# Side-chain replacements in a minibinder against YafQ

The target is the mRNA interferase YafQ from Pseudomonadota.

Target sequence: MNSKQKKAKLPRKSDHTKQFEKDWVSLSHSGRYDMRALKNTMQLLTANDEPLPAEYKDHELNGEWADHRECHVGGDFLLIYRADDKEVVFVRAGTHSELF

Starting binder sequence: DEQEEISENQLFLIFLNLYRGSDNDPEEMLAVLEKVKKEAAEMAKKADGESAEEFSEFIAFVEMLIARIRRVMEEEKKQ

Every structure and binding effect described here is a computational prediction, not a measurement.

## L65Q

Leu65, in the binder's third helix, rests against target Pro11. With glutamine here, predicted affinity is lower, so the starting design remains the incumbent, the best so far. Gln65 reaches target Pro11 and Ala47, but a polar amide probably suits these nonpolar neighbors less well. Binder Tyr19 also loses its hydrogen bond to the target's Arg12 backbone.

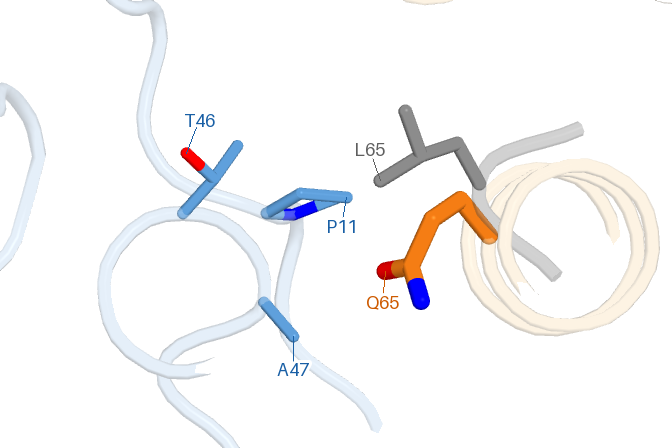
L65Q beside target Pro11, Thr46 and Ala47, with the old side chain gray, the new one orange and target residues blue. Only one of the repeated predictions is pictured each time, with dashes for its possible hydrogen bonds; the discussion ignores those that don't recur across predictions.

## N17R

Asn17, in the binder's first helix, hydrogen-bonds to target His16. Arginine leaves predicted affinity essentially unchanged, and the incumbent stays. Arg17 forms a salt bridge with target Glu21 instead, apparently trading one polar contact for another of similar worth.

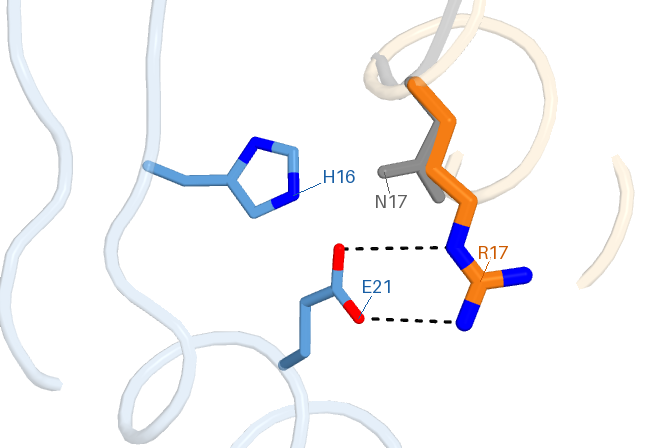
N17R with target His16 and Glu21.

## L16I/R68E

Binder Leu16 contacts target Met42. Binder Arg68 lies against target Lys9 and Pro11, hydrogen-bonds to the Lys9 and Ala47 backbones, and pairs with Asp49. The double replacement gives a predicted loss and is dropped. Ile16 contacts target His16 instead of Met42, while Glu68 only grazes Lys9. Charge reversal plausibly dismantles the arginine's network, although either replacement could contribute.

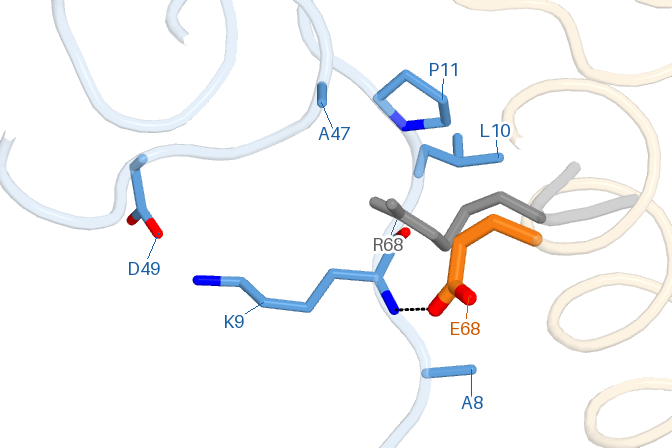
R68E with target Ala8 through Pro11, Ala47 and Asp49.

## R20W

Binder Arg20 lies along target Asp15 and His16, forming a salt bridge with the former and a hydrogen bond to the latter's backbone. Tryptophan is computed to be unfavorable, and the incumbent stands. Its ring covers target Lys13, Ser14, Asp15 and Glu87, but this surface contact apparently cannot make up for the lost polar bonds.

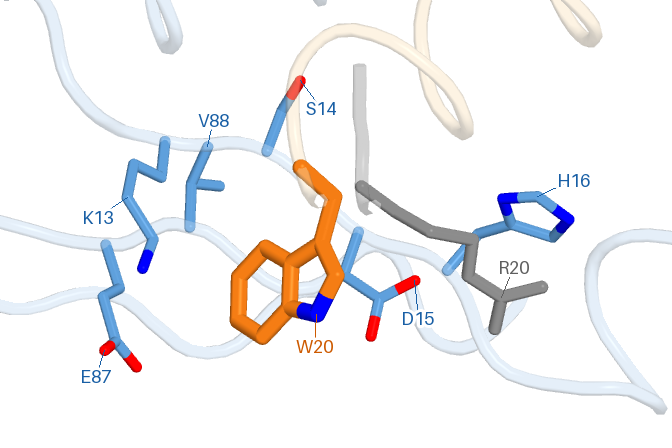
R20W with target Lys13 through His16, Glu87 and Val88.

## N24L/F61Q

Asn24, in a binder loop, hydrogen-bonds to target Lys13, while binder Phe61 lies against target Gln43 and Thr46. This design is a poorer predicted binder and is set aside. Leu24 keeps little contact with Lys13. Gln61 retains Gln43 and hydrogen-bonds to target Asn40, but leaves Thr46. Lost aromatic packing may matter, though the two effects cannot be separated.

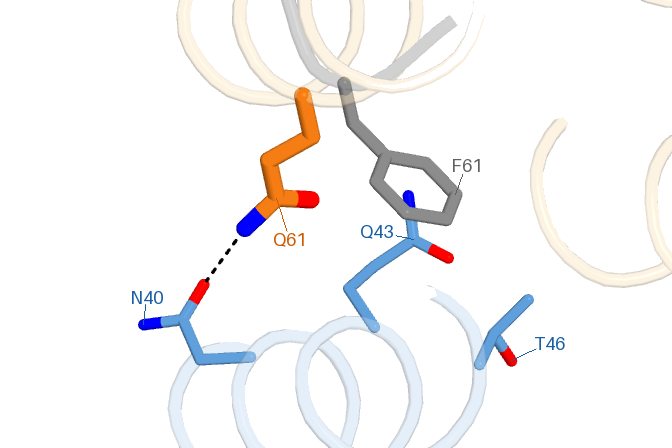
F61Q with target Asn40, Gln43 and Thr46.

## F12E/L16Q/R68Y

Binder Phe12 sits among target Trp24, Lys39, Met42 and Gln43. Binder Leu16 also meets Met42, and Arg68 bonds to target Lys9, Ala47 and Asp49. Replacing all three causes a large predicted loss, leaving the incumbent in place. No reliable bound arrangement emerges, so new contacts cannot be assigned. Making two hydrophobic residues polar while removing the arginine probably strips away too much of the interface.

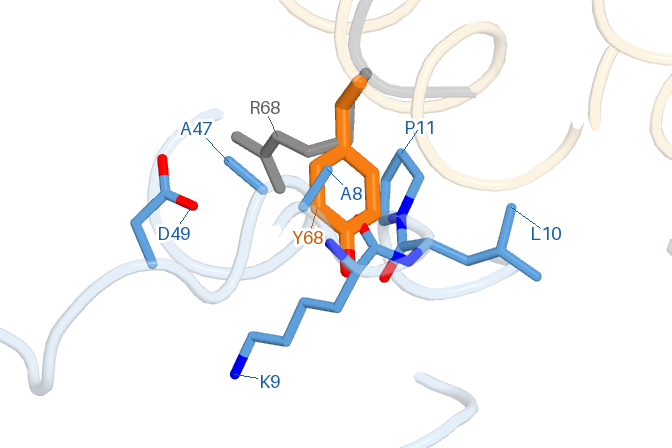
R68Y, with the variant overlaid on the earlier design's pose, near target Ala8 through Pro11, Ala47 and Asp49.

## R71K

Arg71, late in the binder's third helix, only brushes target Ala8. Lysine is computed to be neutral and is not adopted. It settles more closely against Ala8, but swapping positive side chains at this peripheral site seems to matter little.

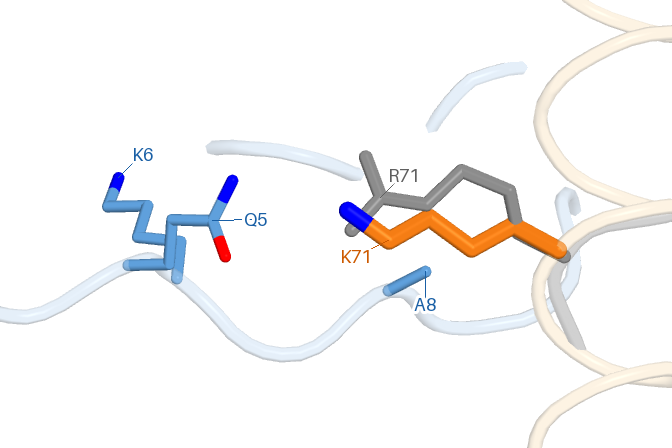
R71K with target Gln5, Lys6 and Ala8.

## E8P

Glu8, early in the binder's first helix, contacts target Lys39 and forms a salt bridge with it. Proline produces a large predicted gain, and this design becomes the incumbent. Pro8 hardly reaches Lys39, so the contacts do not explain the result. Proline restricts the backbone and is often tolerated near the start of a helix, where it might help set the binding conformation.

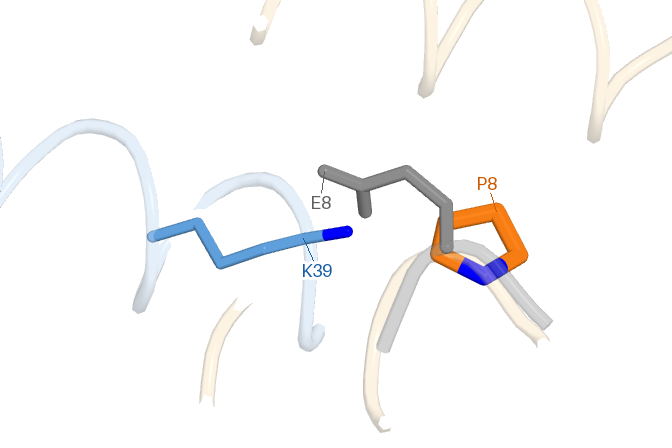
E8P with target Lys39.

## F58H

Phe58, in the binder's third helix, makes only glancing contact with target Gln43. Predicted affinity falls with histidine, so the E8P incumbent is retained. His58 has no persistent target partner, and binder Asp23 loses a salt bridge with target Lys13. The effect may be indirect, with phenylalanine supporting the binder's own fold.

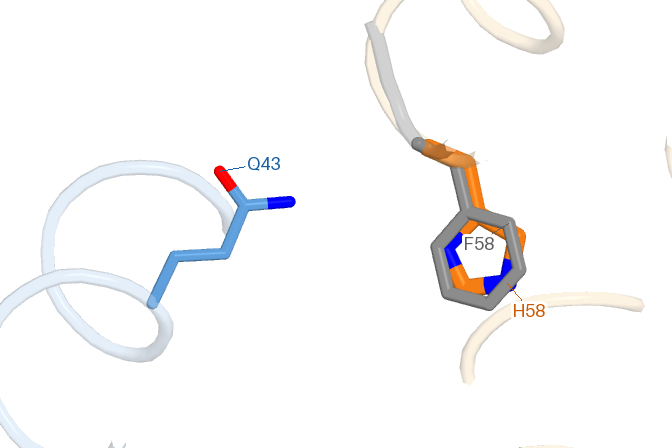
F58H with target Gln43.

## E54Y

Binder Glu54 lies against target Arg36 and forms a salt bridge with target Lys39. Tyrosine brings a predicted loss and is not kept. Its ring stays against Arg36 but loses Lys39, suggesting that it offers too little in exchange for the charge pair.

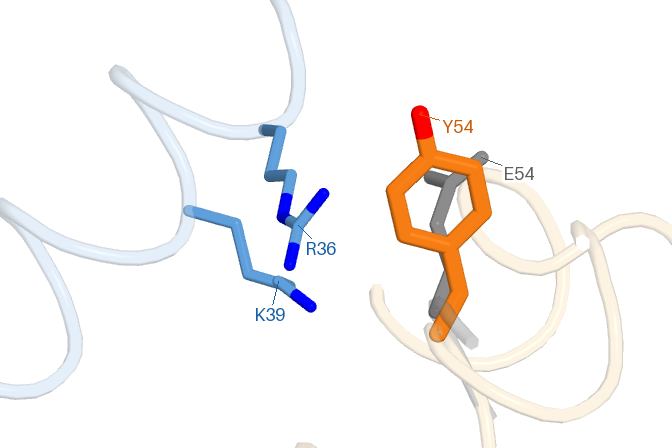
E54Y with target Arg36 and Lys39.

## F12L/N17V/M29F

Binder Phe12 contacts target Trp24, Lys39, Met42 and Gln43, and Asn17 hydrogen-bonds to target His16. Met29, in the binder's second helix, skims target Pro11 and Lys13. The combination is a much poorer predicted binder, and the incumbent holds. Leu12 and Phe29 make no consistent target contact, and Val17 only grazes target Asp15 and His16. Loss of the large ring at position 12 is a likely cause, though it is not tested alone.

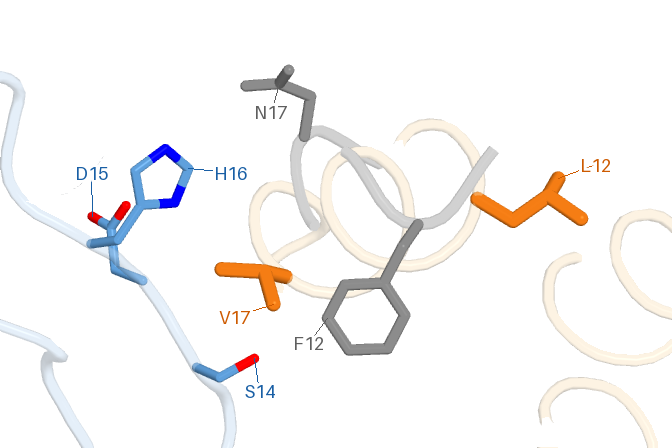
F12L/N17V near target Ser14, Asp15 and His16, with the old binder overlaid on the new pose.

## N9D/E54W

Binder Asn9 touches target Met35, hydrogen-bonds to Lys39 and shares a backbone hydrogen bond with Trp24. Binder Glu54 contacts target Arg36 and pairs with Lys39. Predicted affinity is higher with both replacements, making this the new incumbent.

Asp9 keeps the Trp24 and Met35 contacts, adds a hydrogen bond to target Ser28 and forms a salt bridge with Lys39. Trp54 lies against both Arg36 and Lys39, whereas tyrosine reached only Arg36. Aspartate may take over the charge pairing while the broad indole covers the two long basic side chains, but neither replacement can be credited alone.

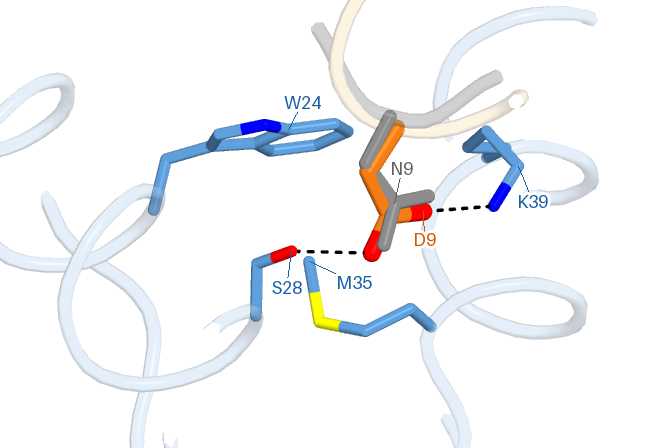
N9D with target Trp24, Ser28, Met35 and Lys39.

## F61R/L65Y

In the incumbent, binder Phe61 meets target Gln43, and Leu65 meets target Pro11 and Ala47. This pair of replacements is computed to be strongly unfavorable and is discarded. Arg61 hydrogen-bonds to target Asn40 and Gln43 but brings positive charge beside Lys39. Tyr65 leaves its predecessor's partners for target Gln43 and Thr46. The new bonds probably fail to offset the disturbed nonpolar packing.

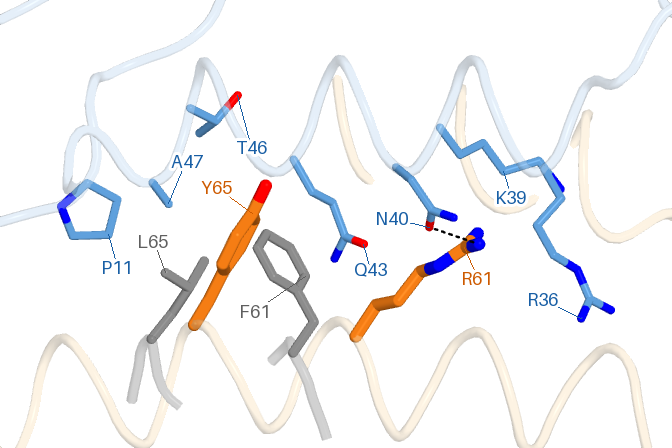
F61R/L65Y with target Pro11, Arg36, Lys39, Asn40, Gln43, Thr46 and Ala47.

## R20G/S22T/E57D

Binder Arg20 bonds to target Asp15 and His16, Ser22 has no regular target partner, and Glu57 pairs with target Arg36. The result is a predicted loss, so the incumbent is unchanged. Asp57 preserves its salt bridge, Thr22 brushes target Lys13, and Gly20 makes only a backbone hydrogen bond with target Ser14. As with R20W, losing the arginine's bonds is a plausible explanation, and glycine may also loosen the helix.

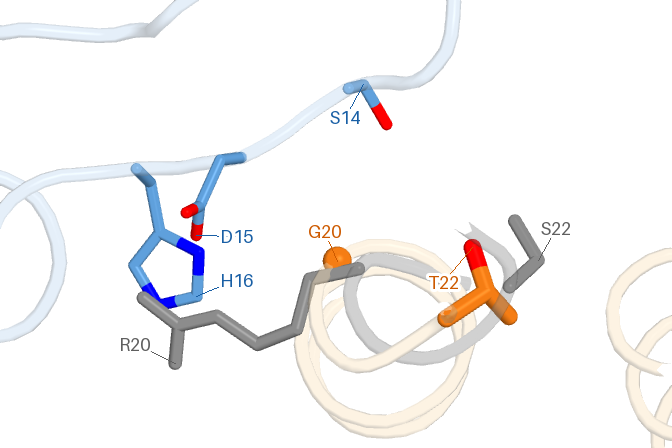
R20G/S22T with target Ser14, Asp15 and His16.

## E53R/E57K/F58L

Binder Glu53 and Glu57 both form salt bridges with target Arg36, while Phe58 lightly touches target Gln43. Predicted affinity is far lower after these replacements, and none is carried forward. Arg53 places like charge near Arg36, Lys57 and Leu58 lack stable target contacts, and binder Trp54 loses target Lys39. Turning attraction into repulsion is the likely problem, although Leu58 may contribute.

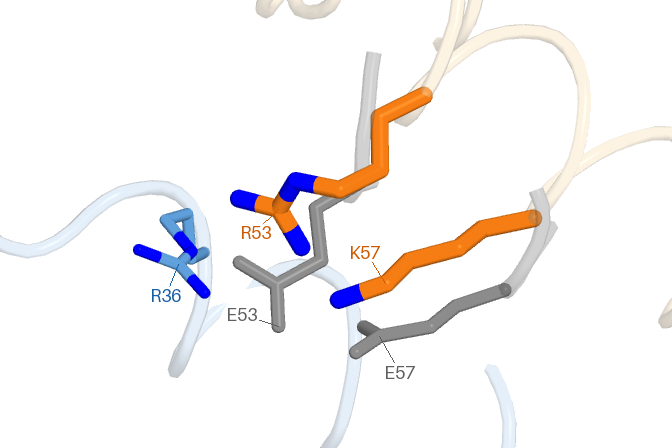
E53R/E57K with target Arg36.

## N17Q/S22T/N24G

Binder Asn17 hydrogen-bonds to target His16, Ser22 makes no lasting target contact, and Asn24 rests against target Lys13. Together the replacements yield a predicted gain, and the design becomes the incumbent. Gln17 hydrogen-bonds to target Glu21, Thr22 remains without a partner, and Gly24 scarcely contacts Lys13. These contacts do not readily explain the gain. Glycine may ease the loop's turn, but its effect is not isolated.

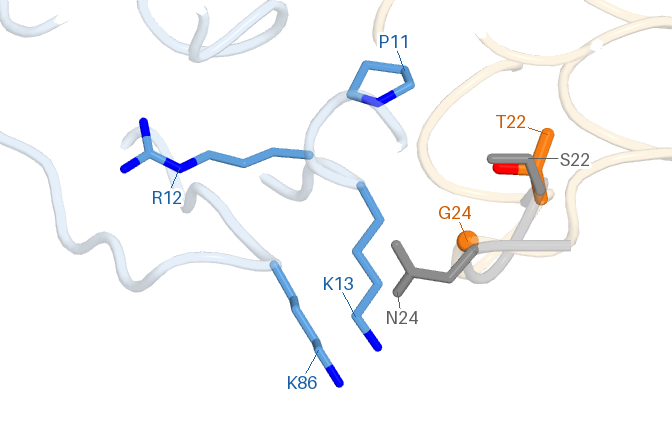
N24G/S22T with target Pro11, Arg12, Lys13 and Lys86.

## The final design

The best design overall carries E8P/N9D/N17Q/S22T/N24G/E54W. It is a much better predicted binder than the starting design, and its interface is modelled with confidence.

Final binder sequence: DEQEEISPDQLFLIFLQLYRGTDGDPEEMLAVLEKVKKEAAEMAKKADGESAEWFSEFIAFVEMLIARIRRVMEEEKKQ

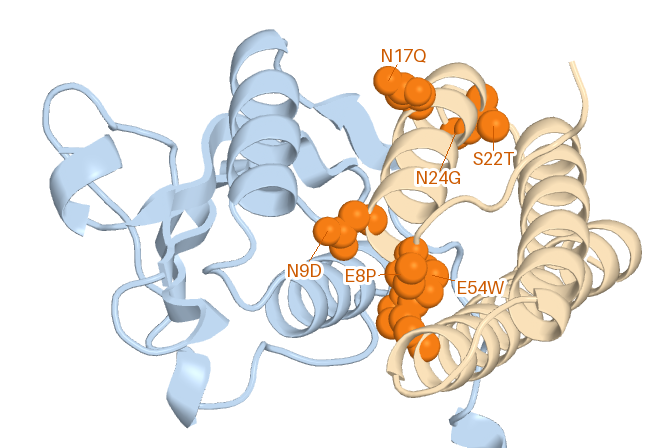
The final complex, with the target pale blue, the binder pale orange and side chains that differ from the start shown as orange spheres.

## What YafQ wants from a binder

On the binder's first helix, the predictions favor a large aromatic residue at 12 and leucine at 16, against the target patch around Trp24 and Met42. Tyr19 and Arg20 follow the target's Arg12 to His16 stretch, with arginine supplying the charge for Asp15. Proline at binder position 8 is strongly favored, for reasons the contacts leave unclear.

Around target Arg36 and Lys39, the predictions favor acidic binder residues at 9, 53 and 57, with tryptophan at 54 accompanying Asp9. Further along the third helix, they favor keeping Phe58, Phe61 and Leu65 hydrophobic, and Arg68 paired with target Asp49. Binder Ile69 and Val72 provide nonpolar contact with the target's Ala8 to Pro11 loop. Position 71 accepts either arginine or lysine, and position 17 tolerates several polar side chains, with glutamine favored alongside Thr22 and Gly24.

The predictions argue against positive charge facing target Arg36, against removing binder Arg20 or Arg68, and against exchanging the hydrophobic contacts for polar ones, even when a new hydrogen bond results.